Recognition of a Rattlesnake Metalloproteinase Domain by a Helical Minibinder

The binder covered the active-site cleft and neighbouring loops and helices of the peptidase M12B domain of zinc metalloproteinase-disintegrin-like 4a, from Crotalus adamanteus. All structures and binding effects described here were predicted by computation, and none was measured in a laboratory.

Target sequence: KYVKLFLVADYIMYLKYGRNLTAVRTRMYDIVNVITPIYHRMNIHVALVGLEIWSNTDKIIVQSSADVTLNLFGNWRATDLLRRKSHDNAQLLTGINFNGPTAGLAYLGGICNTMYSAGIVQDHSKIHHLVAIAMAHEMGHNLGMDHDKDTCTCGTRPCVMAGALSCEASFLFSDCSQKDHREFLIKNMPQCILKKP

Starting binder, 89 residues: GREEKKERLLREIIALIARSGNKEAKRILRKYRRKAKKAKSKKERDEAAKDMLKELVPFIWREKRKGMTDFIRRLEPLFYKLTVFFFSE

This is the structural model for those sequences.
């Protein structure tokens, strides 16, 4: 299984990193470099096929309401990004603080969909691997995974699909996530990730 | 608010399925209604809704492969928007 990932960083990310494009790009690469081994353990090969930094002006109105921002990002992806760059999934990395405790949002089972193969992730920590786990979590929703229940396990630490983010989070998907994704693949046969690159 | 958006989207999906001629979608709705009637808490009602959404995923994929009907064209956006409120918290 192969996922062509496209990353977008918003204007607030650009400002947060001192208007330094190299710093933002390095952050985005650091995050992806954590995501790829997380997903490799699921036999999912994530490849970054492009990135875009909104260093002048945002292409959507990024807002603290995460559900509104996700909808705008998905629409922009469908009407702009997807028309000029082939990819399977897109994630927005934002410097905004979302309302409430959420660090991200994504559509369940949206992978390969022109409108709904998208997620948004707040750059909520200086520790890049925590942001990477949050992004892997949102990508997991796109790939058909639900939040872990109390019976789900990957060891002694909260797994990638835990319902709340944790500084103690593991790089491992639970047994429940593996089952959710296997069932999603069998029932839906998402063609964009089943093709070899 | 958030809970009002969630409830409105759920009602819209239920109404759309109930008025449809789609037998499989109606079967999924009936299963949800039985679970929701037995629910003793908001948590259990939310789990019933999550189960319905999980069953709707492969249903939507199958129906799209057959062709985009007016029913699916209306259902798909409501479905994906609602998943945001059940699976992203």
């Amino acid at each position: 299984k192969y996922v062509k990932l496209f990353l977008v960083a918003d204007y607030i990310m650009y400002l947060k990193y001192g208007r330094n494009l190299t710093a933002v790009r390095t952050r985005m690469y650091d995050i992806v470099n954590v995501i790829t081994p997380i997903y490799h353990r699921m036999n999912i090969h994530v490849a970054l096929v492009g990135l875009e930094i909104w260093s002048n002006t945002d292409k959507i109105i990024v807002q603290s309401s995460a559900d509104v921002t996700l909808n705008l990002f998905g629409n922009w992806r469908a009407t702009d990004l997807l028309r000029r760059k082939s990819h399977d999934n897109a994630q927005l990395l934002t410097g905004i603080n979302f309302n409430g405790p959420t660090a991200g949002l994504a559509y369940l089972g949206g992978i390969c969909n022109t409108m709904y193969s998208a997620g948004i992730v707040q750059d909520h920590s200086k520790i890049h691997h925590l942001v990477a786990i949050a992004m892997a979590h949102e990508m997991g929703h796109n790939l058909g995974m639900d939040h872990d229940k109390d019976t789900c396990t990957c060891g002694t630490r909260p797994c990638v699909m835990a319902g709340a983010l944790s500084c103690e989070a593991s790089f491992l998907f639970s047994d429940c996530s593996q089952k959710d994704h296997r069932e999603f693949l069998i029932k839906n046969m998402p063609q964009c990730i089943l093709k070899k690159p | 608010g958030r809970e009002e958006k969630k409830e409105r989207l759920l009602r819209e999906i239920i109404a759309l399925i109930a008025r449809s001629g789609n037998k499989e979608a109606k079967r999924i709705l009936r299963k949800y209604r039985r679970k929701a009637k037995k629910a003793k808490s908001k948590k259990e009602r939310d789990e019933a809704a999550k189960d319905m959404l999980k069953e709707l995923v492969p249903f939507i994929w199958r129906e799209k492969r057959k062709g985009m009907t007016d029913f699916i064209r209306r259902l798909e956006p409501l479905f994906y928007k609602l998943t945001v409120f059940f699976f992203s918290e």

Each variant was made from the current lead, initially the starting binder, and compared with it. Substitutions always refer to the binder.

Y80L replaced a tyrosine on the binder's fourth helix that lay against target Tyr107, Gly109, Gly110 and Tyr116 and hydrogen-bonded to the Gly109 backbone. The variant was a far poorer predicted binder. It could not be placed reliably, probably because leucine has neither the flat ring nor the hydroxyl suited to this glycine-lined surface.

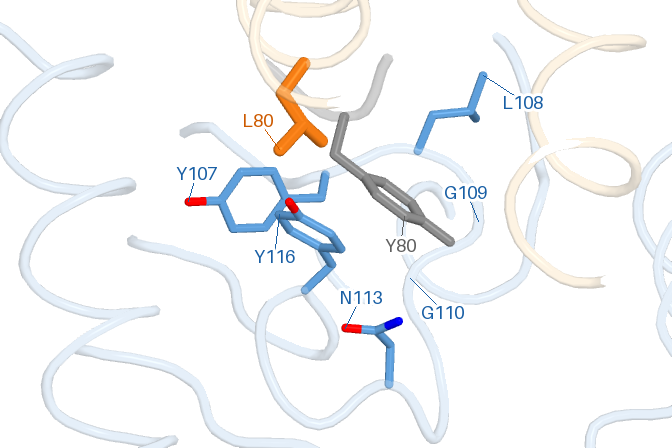
Y80L beside target Tyr107, Gly109 and Tyr116, with the old side chain gray, the new one orange and target residues blue. In every panel, a dashed line is a polar contact in that particular model; the text follows the consensus of the predictions, so the two can differ.

W61Q+P77F+T83W altered third-helix Trp61, which covered target Phe184, Asn188 and Pro190. On the fourth helix, Pro77 grazed target Tyr116, and Thr83 touched target Leu108 and hydrogen-bonded to its backbone. Together the substitutions were expected to hurt badly. No dependable pose emerged; a lost aromatic surface or crowding at position 83 could have been responsible.

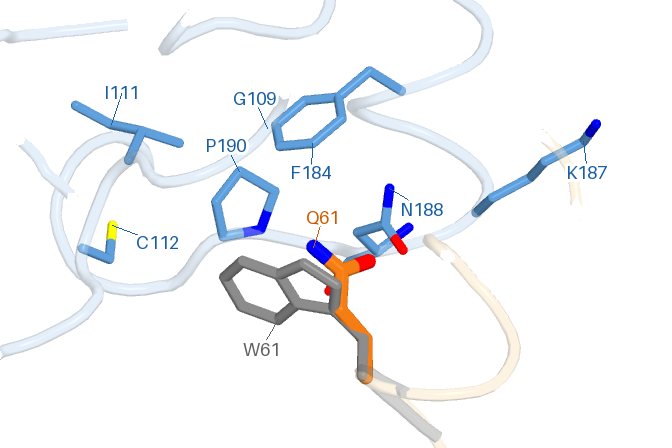
W61Q overlaid on the earlier pose, near target Phe184, Asn188 and Pro190.

E76V removed a fourth-helix glutamate that hydrogen-bonded to target Asn113 and leaned on Tyr116. By the score it was far inferior. Valine kept the packing but lost the hydrogen bond, and binder Lys50 lost its salt bridge to target Asp146. The polar contact apparently mattered.

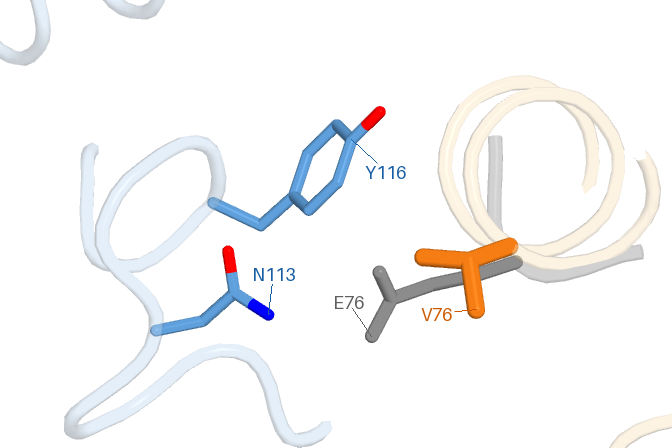
E76V beside target Asn113 and Tyr116.

R65W+F85K changed third-helix Arg65, hydrogen-bonded to the backbone of target Asn188, and fourth-helix Phe85, which rested on target Asp67. A much poorer predicted binder resulted. Its placement was uncertain, leaving no contacts to show which substitution was responsible.

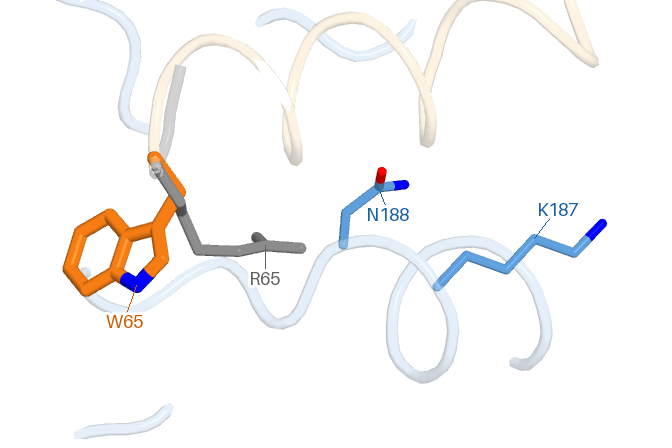
R65W overlaid on the earlier pose, near target Lys187 and Asn188.

P58L+Y80M+F87L replaced third-helix Pro58, against target Lys187; Tyr80, bonded to target Gly109; and Phe87 in the binder's tail, against target Leu108 and Asp146. The combination was expected to hurt greatly. It had no convincing pose, perhaps because two aromatic rings were lost at once, though the proline substitution may also have contributed.

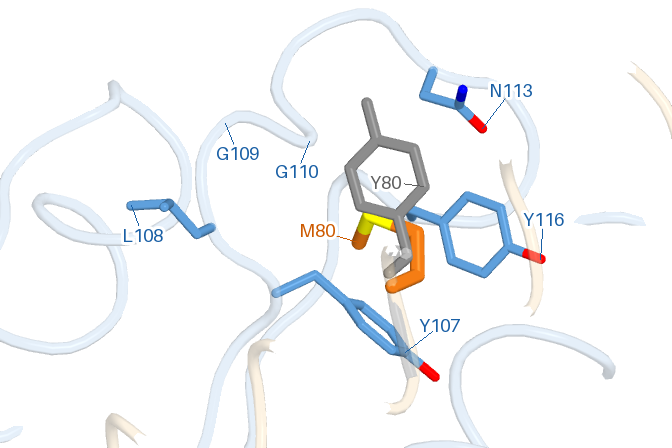
Y80M overlaid on the earlier pose, near target Tyr107, Gly109 and Tyr116.

R2F+E89N changed first-helix Arg2, which had no lasting target contact, and terminal Glu89, whose backbone hydrogen-bonded to target His147. The variant was superior by the score and became the current lead. Phe2 found no regular partner, while Asn89 settled against target His137. Hydrogen bonds from binder Phe87 to target His147 and from binder Ser88 to target Ala106 disappeared. A neutral amide may have suited the neighbourhood of target Glu138 better than an acid, but neither substitution was tested alone.

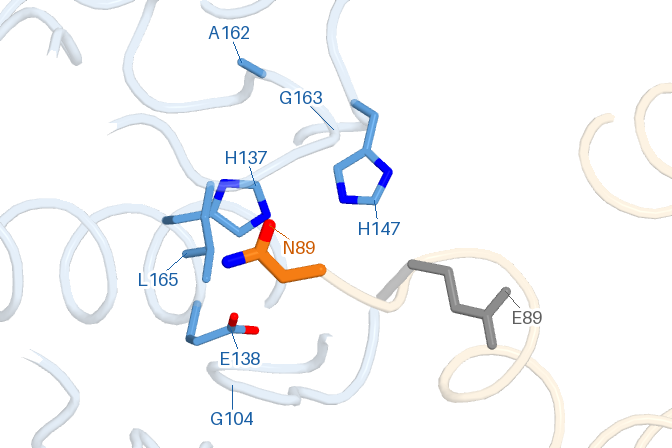
E89N beside target His137, Glu138 and His147.

K50F+Y80Q+F87M replaced third-helix Lys50, salt-bridged to target Asp146, together with the rings lying on target Tyr107 and Leu108. The score rated it far inferior. No reliable pose was found, plausibly because a charge pair and aromatic packing were removed together.

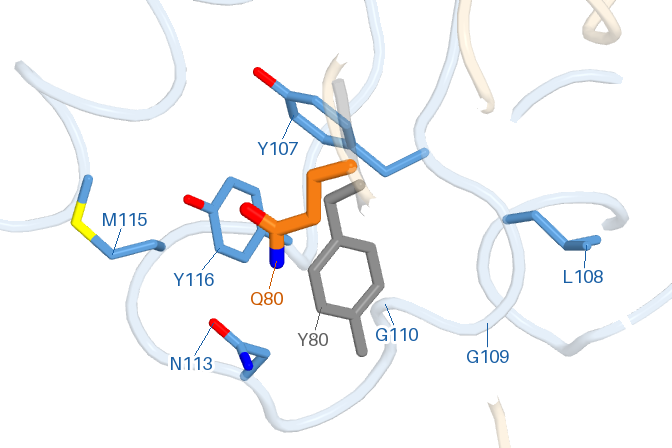
Y80Q overlaid on the earlier pose, near target Tyr107, Gly109 and Tyr116.

P58K+F87N exchanged the proline beside target Lys187 and the phenylalanine on target Leu108 and Asp146. This was a poorer predicted binder. Lys58 still touched Lys187, and Asn87 hydrogen-bonded to the target Ala106 backbone but no longer packed against Leu108. Binder Val57 also left target Phe184. The new polar contacts seemingly did not repay the lost hydrophobic ones.

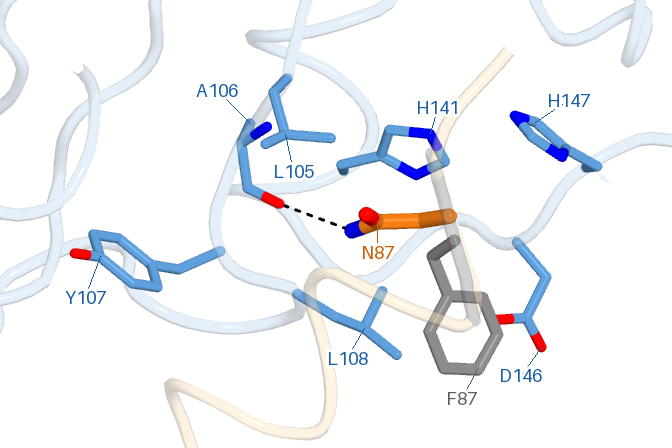
F87N beside target Ala106, Leu108 and His141.

S88P altered a tail serine whose backbone hydrogen-bonded to target His147. It was expected to help and was carried forward. Pro88 retained that bond. Binder Phe87 lost its bond to target His141, while the binder's Asn89 backbone gained bonds to target His137, His141 and His147. Proline restricts backbone rotation and may have held the tail in a shape that fitted the cleft.

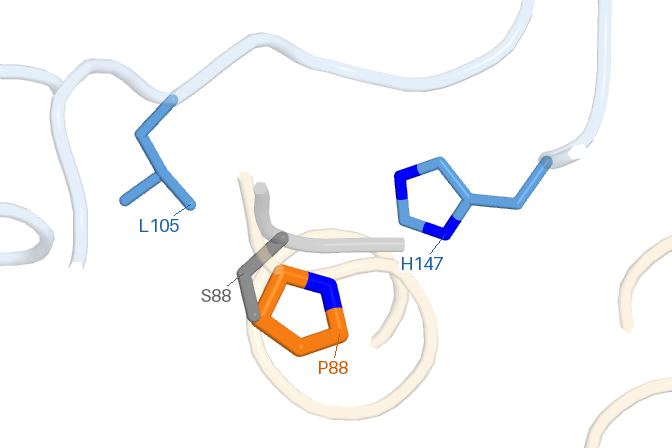
S88P beside target Leu105 and His147.

W61T+Y80Q replaced the tryptophan over target Phe184 and the tyrosine against target Tyr107. The outcome was a far poorer predicted binder with no trustworthy placement. Smaller polar side chains presumably could not cover either patch.

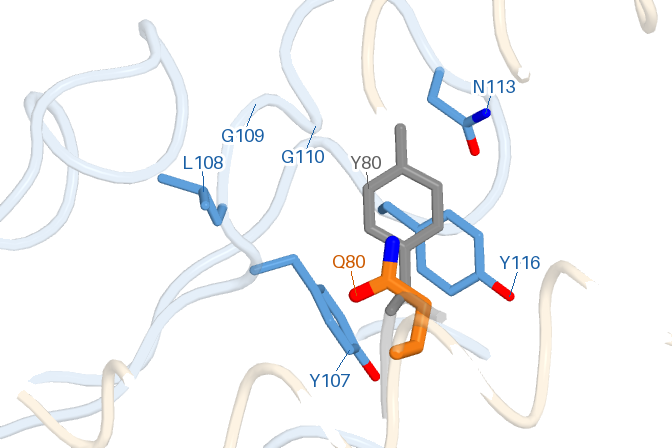
Y80Q beside target Tyr107, Gly109 and Tyr116.

V57Q+V84E changed a third-helix valine touching target Phe184 and a fourth-helix valine touching target Leu105 and Tyr107. The pair was expected to hurt severely. The pose was unresolved, but burying an amide and a carboxylate against these largely nonpolar surfaces was probably costly.

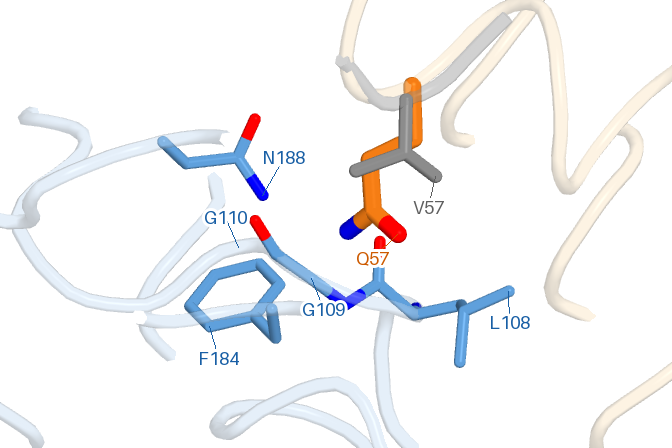
V57Q overlaid on the earlier pose, near target Leu108 and Phe184.

P77E+N89Y altered the proline that brushed target Tyr116 and the asparagine bonded to target Thr102, Gly163 and the cleft histidines. It was inferior by the score. Tyr89 paired with the backbone of target Ala103 and Gly104 and lay against Ala134, His137 and the stretch from Gly163 to Leu165. This broad contact did not explain the decline, which could have arisen from either substitution.

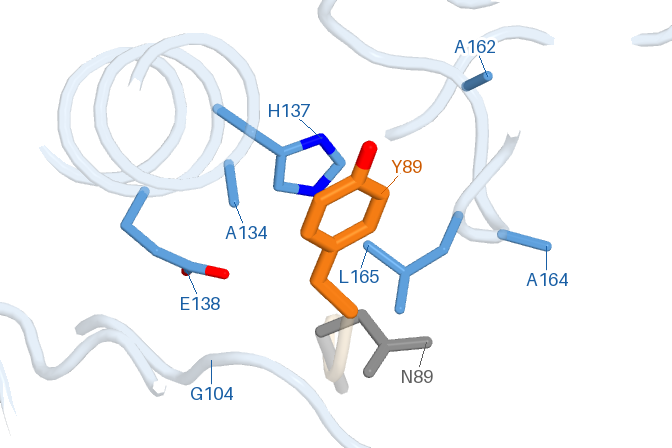
N89Y beside target Ala134, His137 and Leu165.

P58K+R65L changed the proline against target Lys187 and the arginine bonded to target Asn188. This variant was a much poorer predicted binder. Lys58 stayed against Lys187, Leu65 had no consistent partner, and binder Val57 again left target Phe184. Neighbouring positive charges and the missing hydrogen bond may both have loosened the third helix's hold.

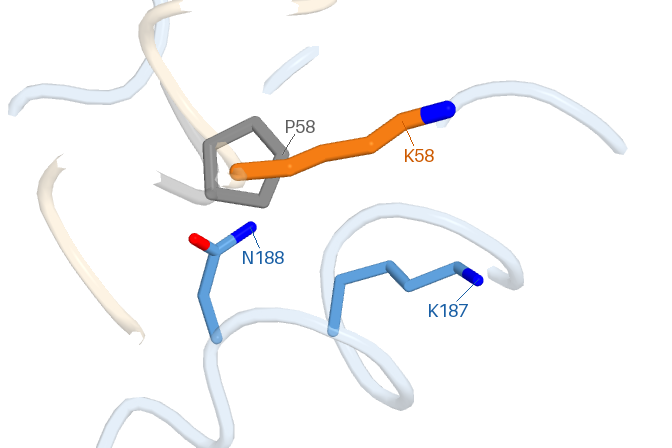
P58K beside target Lys187 and Asn188.

P77I+Y80T+K81S replaced the tyrosine bonded to target Gly109 and its neighbours Pro77 and Lys81, which only skimmed target Tyr116 and Asn71, respectively. By the score it was greatly inferior. Like the earlier variants lacking Tyr80, it had no dependable pose, making that loss the likeliest cause.

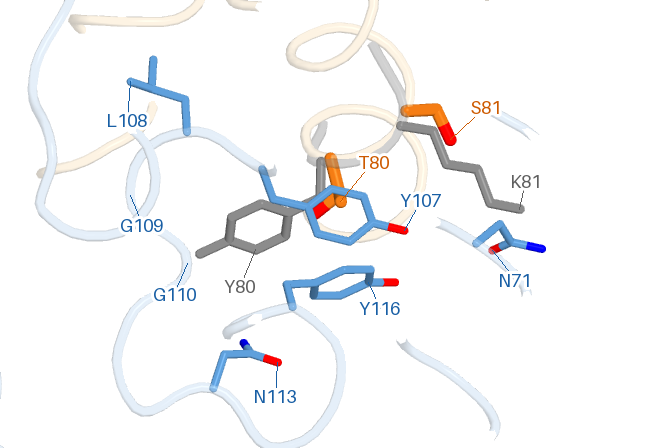
Y80T+K81S overlaid on the earlier pose, near target Asn71, Tyr107 and Tyr116.

R65S+V84Y+N89T altered the arginine bonded to target Asn188, the valine on target Leu105 and Tyr107, and the asparagine in the cleft. These substitutions were expected to hurt heavily. Placement was uncertain; serine may have been too short to reach its partner, or tyrosine too bulky to fit.

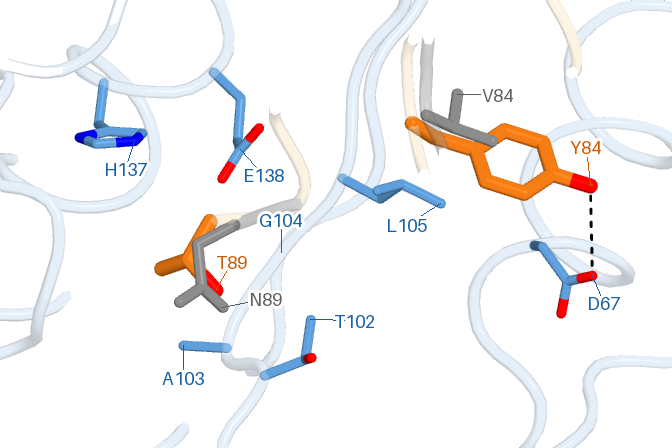
V84Y+N89T beside target Thr102, Leu105 and His137.

P58L changed only the proline resting on target Lys187. It gave a far poorer predicted binder. Leucine kept that contact, yet binder Val57 parted from target Phe184, as in both Lys58 variants. Proline's compactness, or its effect on helix shape, may have positioned the adjacent valine.

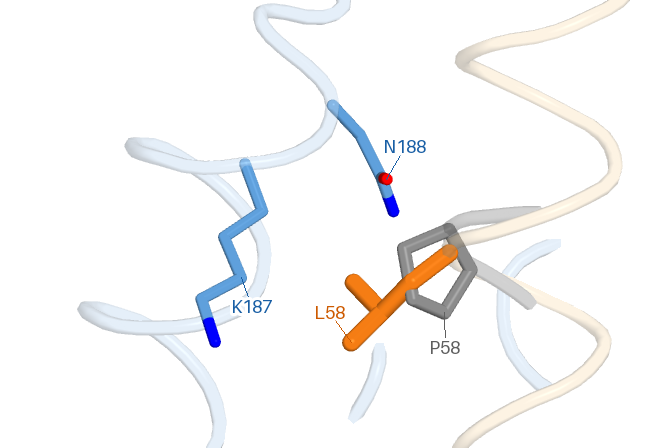
P58L beside target Lys187 and Asn188.

E47R+V84A+F85L replaced third-helix Glu47, salt-bridged to target Lys149; Val84, on target Leu105 and Tyr107; and Phe85, on target Asp67. A better predicted binder resulted and became the current lead. Arg47 paired with target Asp146 despite lying near the like-charged Lys149, and Ala84 and Leu85 kept their predecessors' partners. Binder Phe2 now reached target Asp67 and Leu105, while Asn89 lost its backbone bonds to the target histidines. Smaller side chains may have made room for Phe2, although the individual contributions were not separated.

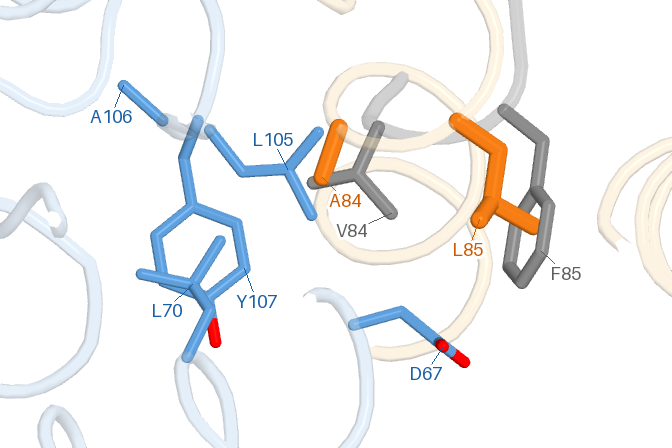
V84A+F85L beside target Asp67, Leu105 and Tyr107.

That variant was the best overall. It carried R2F+E47R+V84A+F85L+S88P+E89N and was far superior to the starting binder by the score.

Final sequence: GFEEKKERLLREIIALIARSGNKEAKRILRKYRRKAKKAKSKKERDRAAKDMLKELVPFIWREKRKGMTDFIRRLEPLFYKLTALFFPN

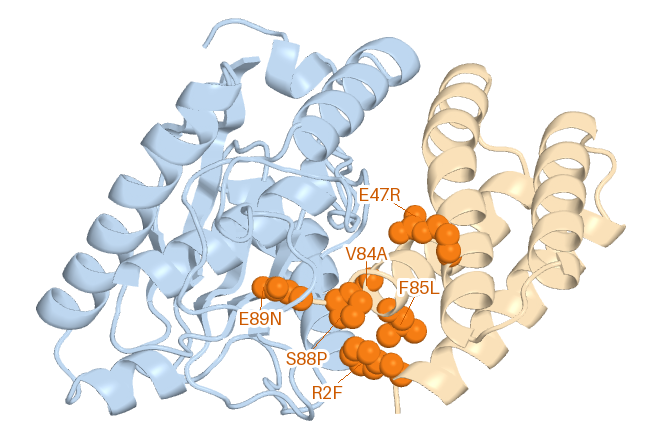
The final complex, with the target pale blue, the binder pale orange and the substituted side chains as orange spheres.

The predictions favored a binder with two aromatic anchors: Tyr80 against target Tyr107, Gly110 and Tyr116, and Trp61 against target Phe184 and Pro190. Around them, they favored a hydrogen-bonding Glu76 facing target Asn113, Pro58 beside a nonpolar Val57, Arg65 reaching the target Asn188 backbone, and positive charge near target Asp146. In the cleft, the preferred pattern was a small nonpolar residue at binder position 84, leucine at 85, Phe87 on target Leu108, a rigid Pro88 and a neutral Asn89. Only positions 58, 76, 80 and 88 were tested singly, so the other preferences were less certain. The predictions disfavored shrinking the anchors, replacing Pro58, trading hydrogen-bonding side chains at 65 or 76 for hydrophobic ones, and placing polar groups at 57, 84 or 87.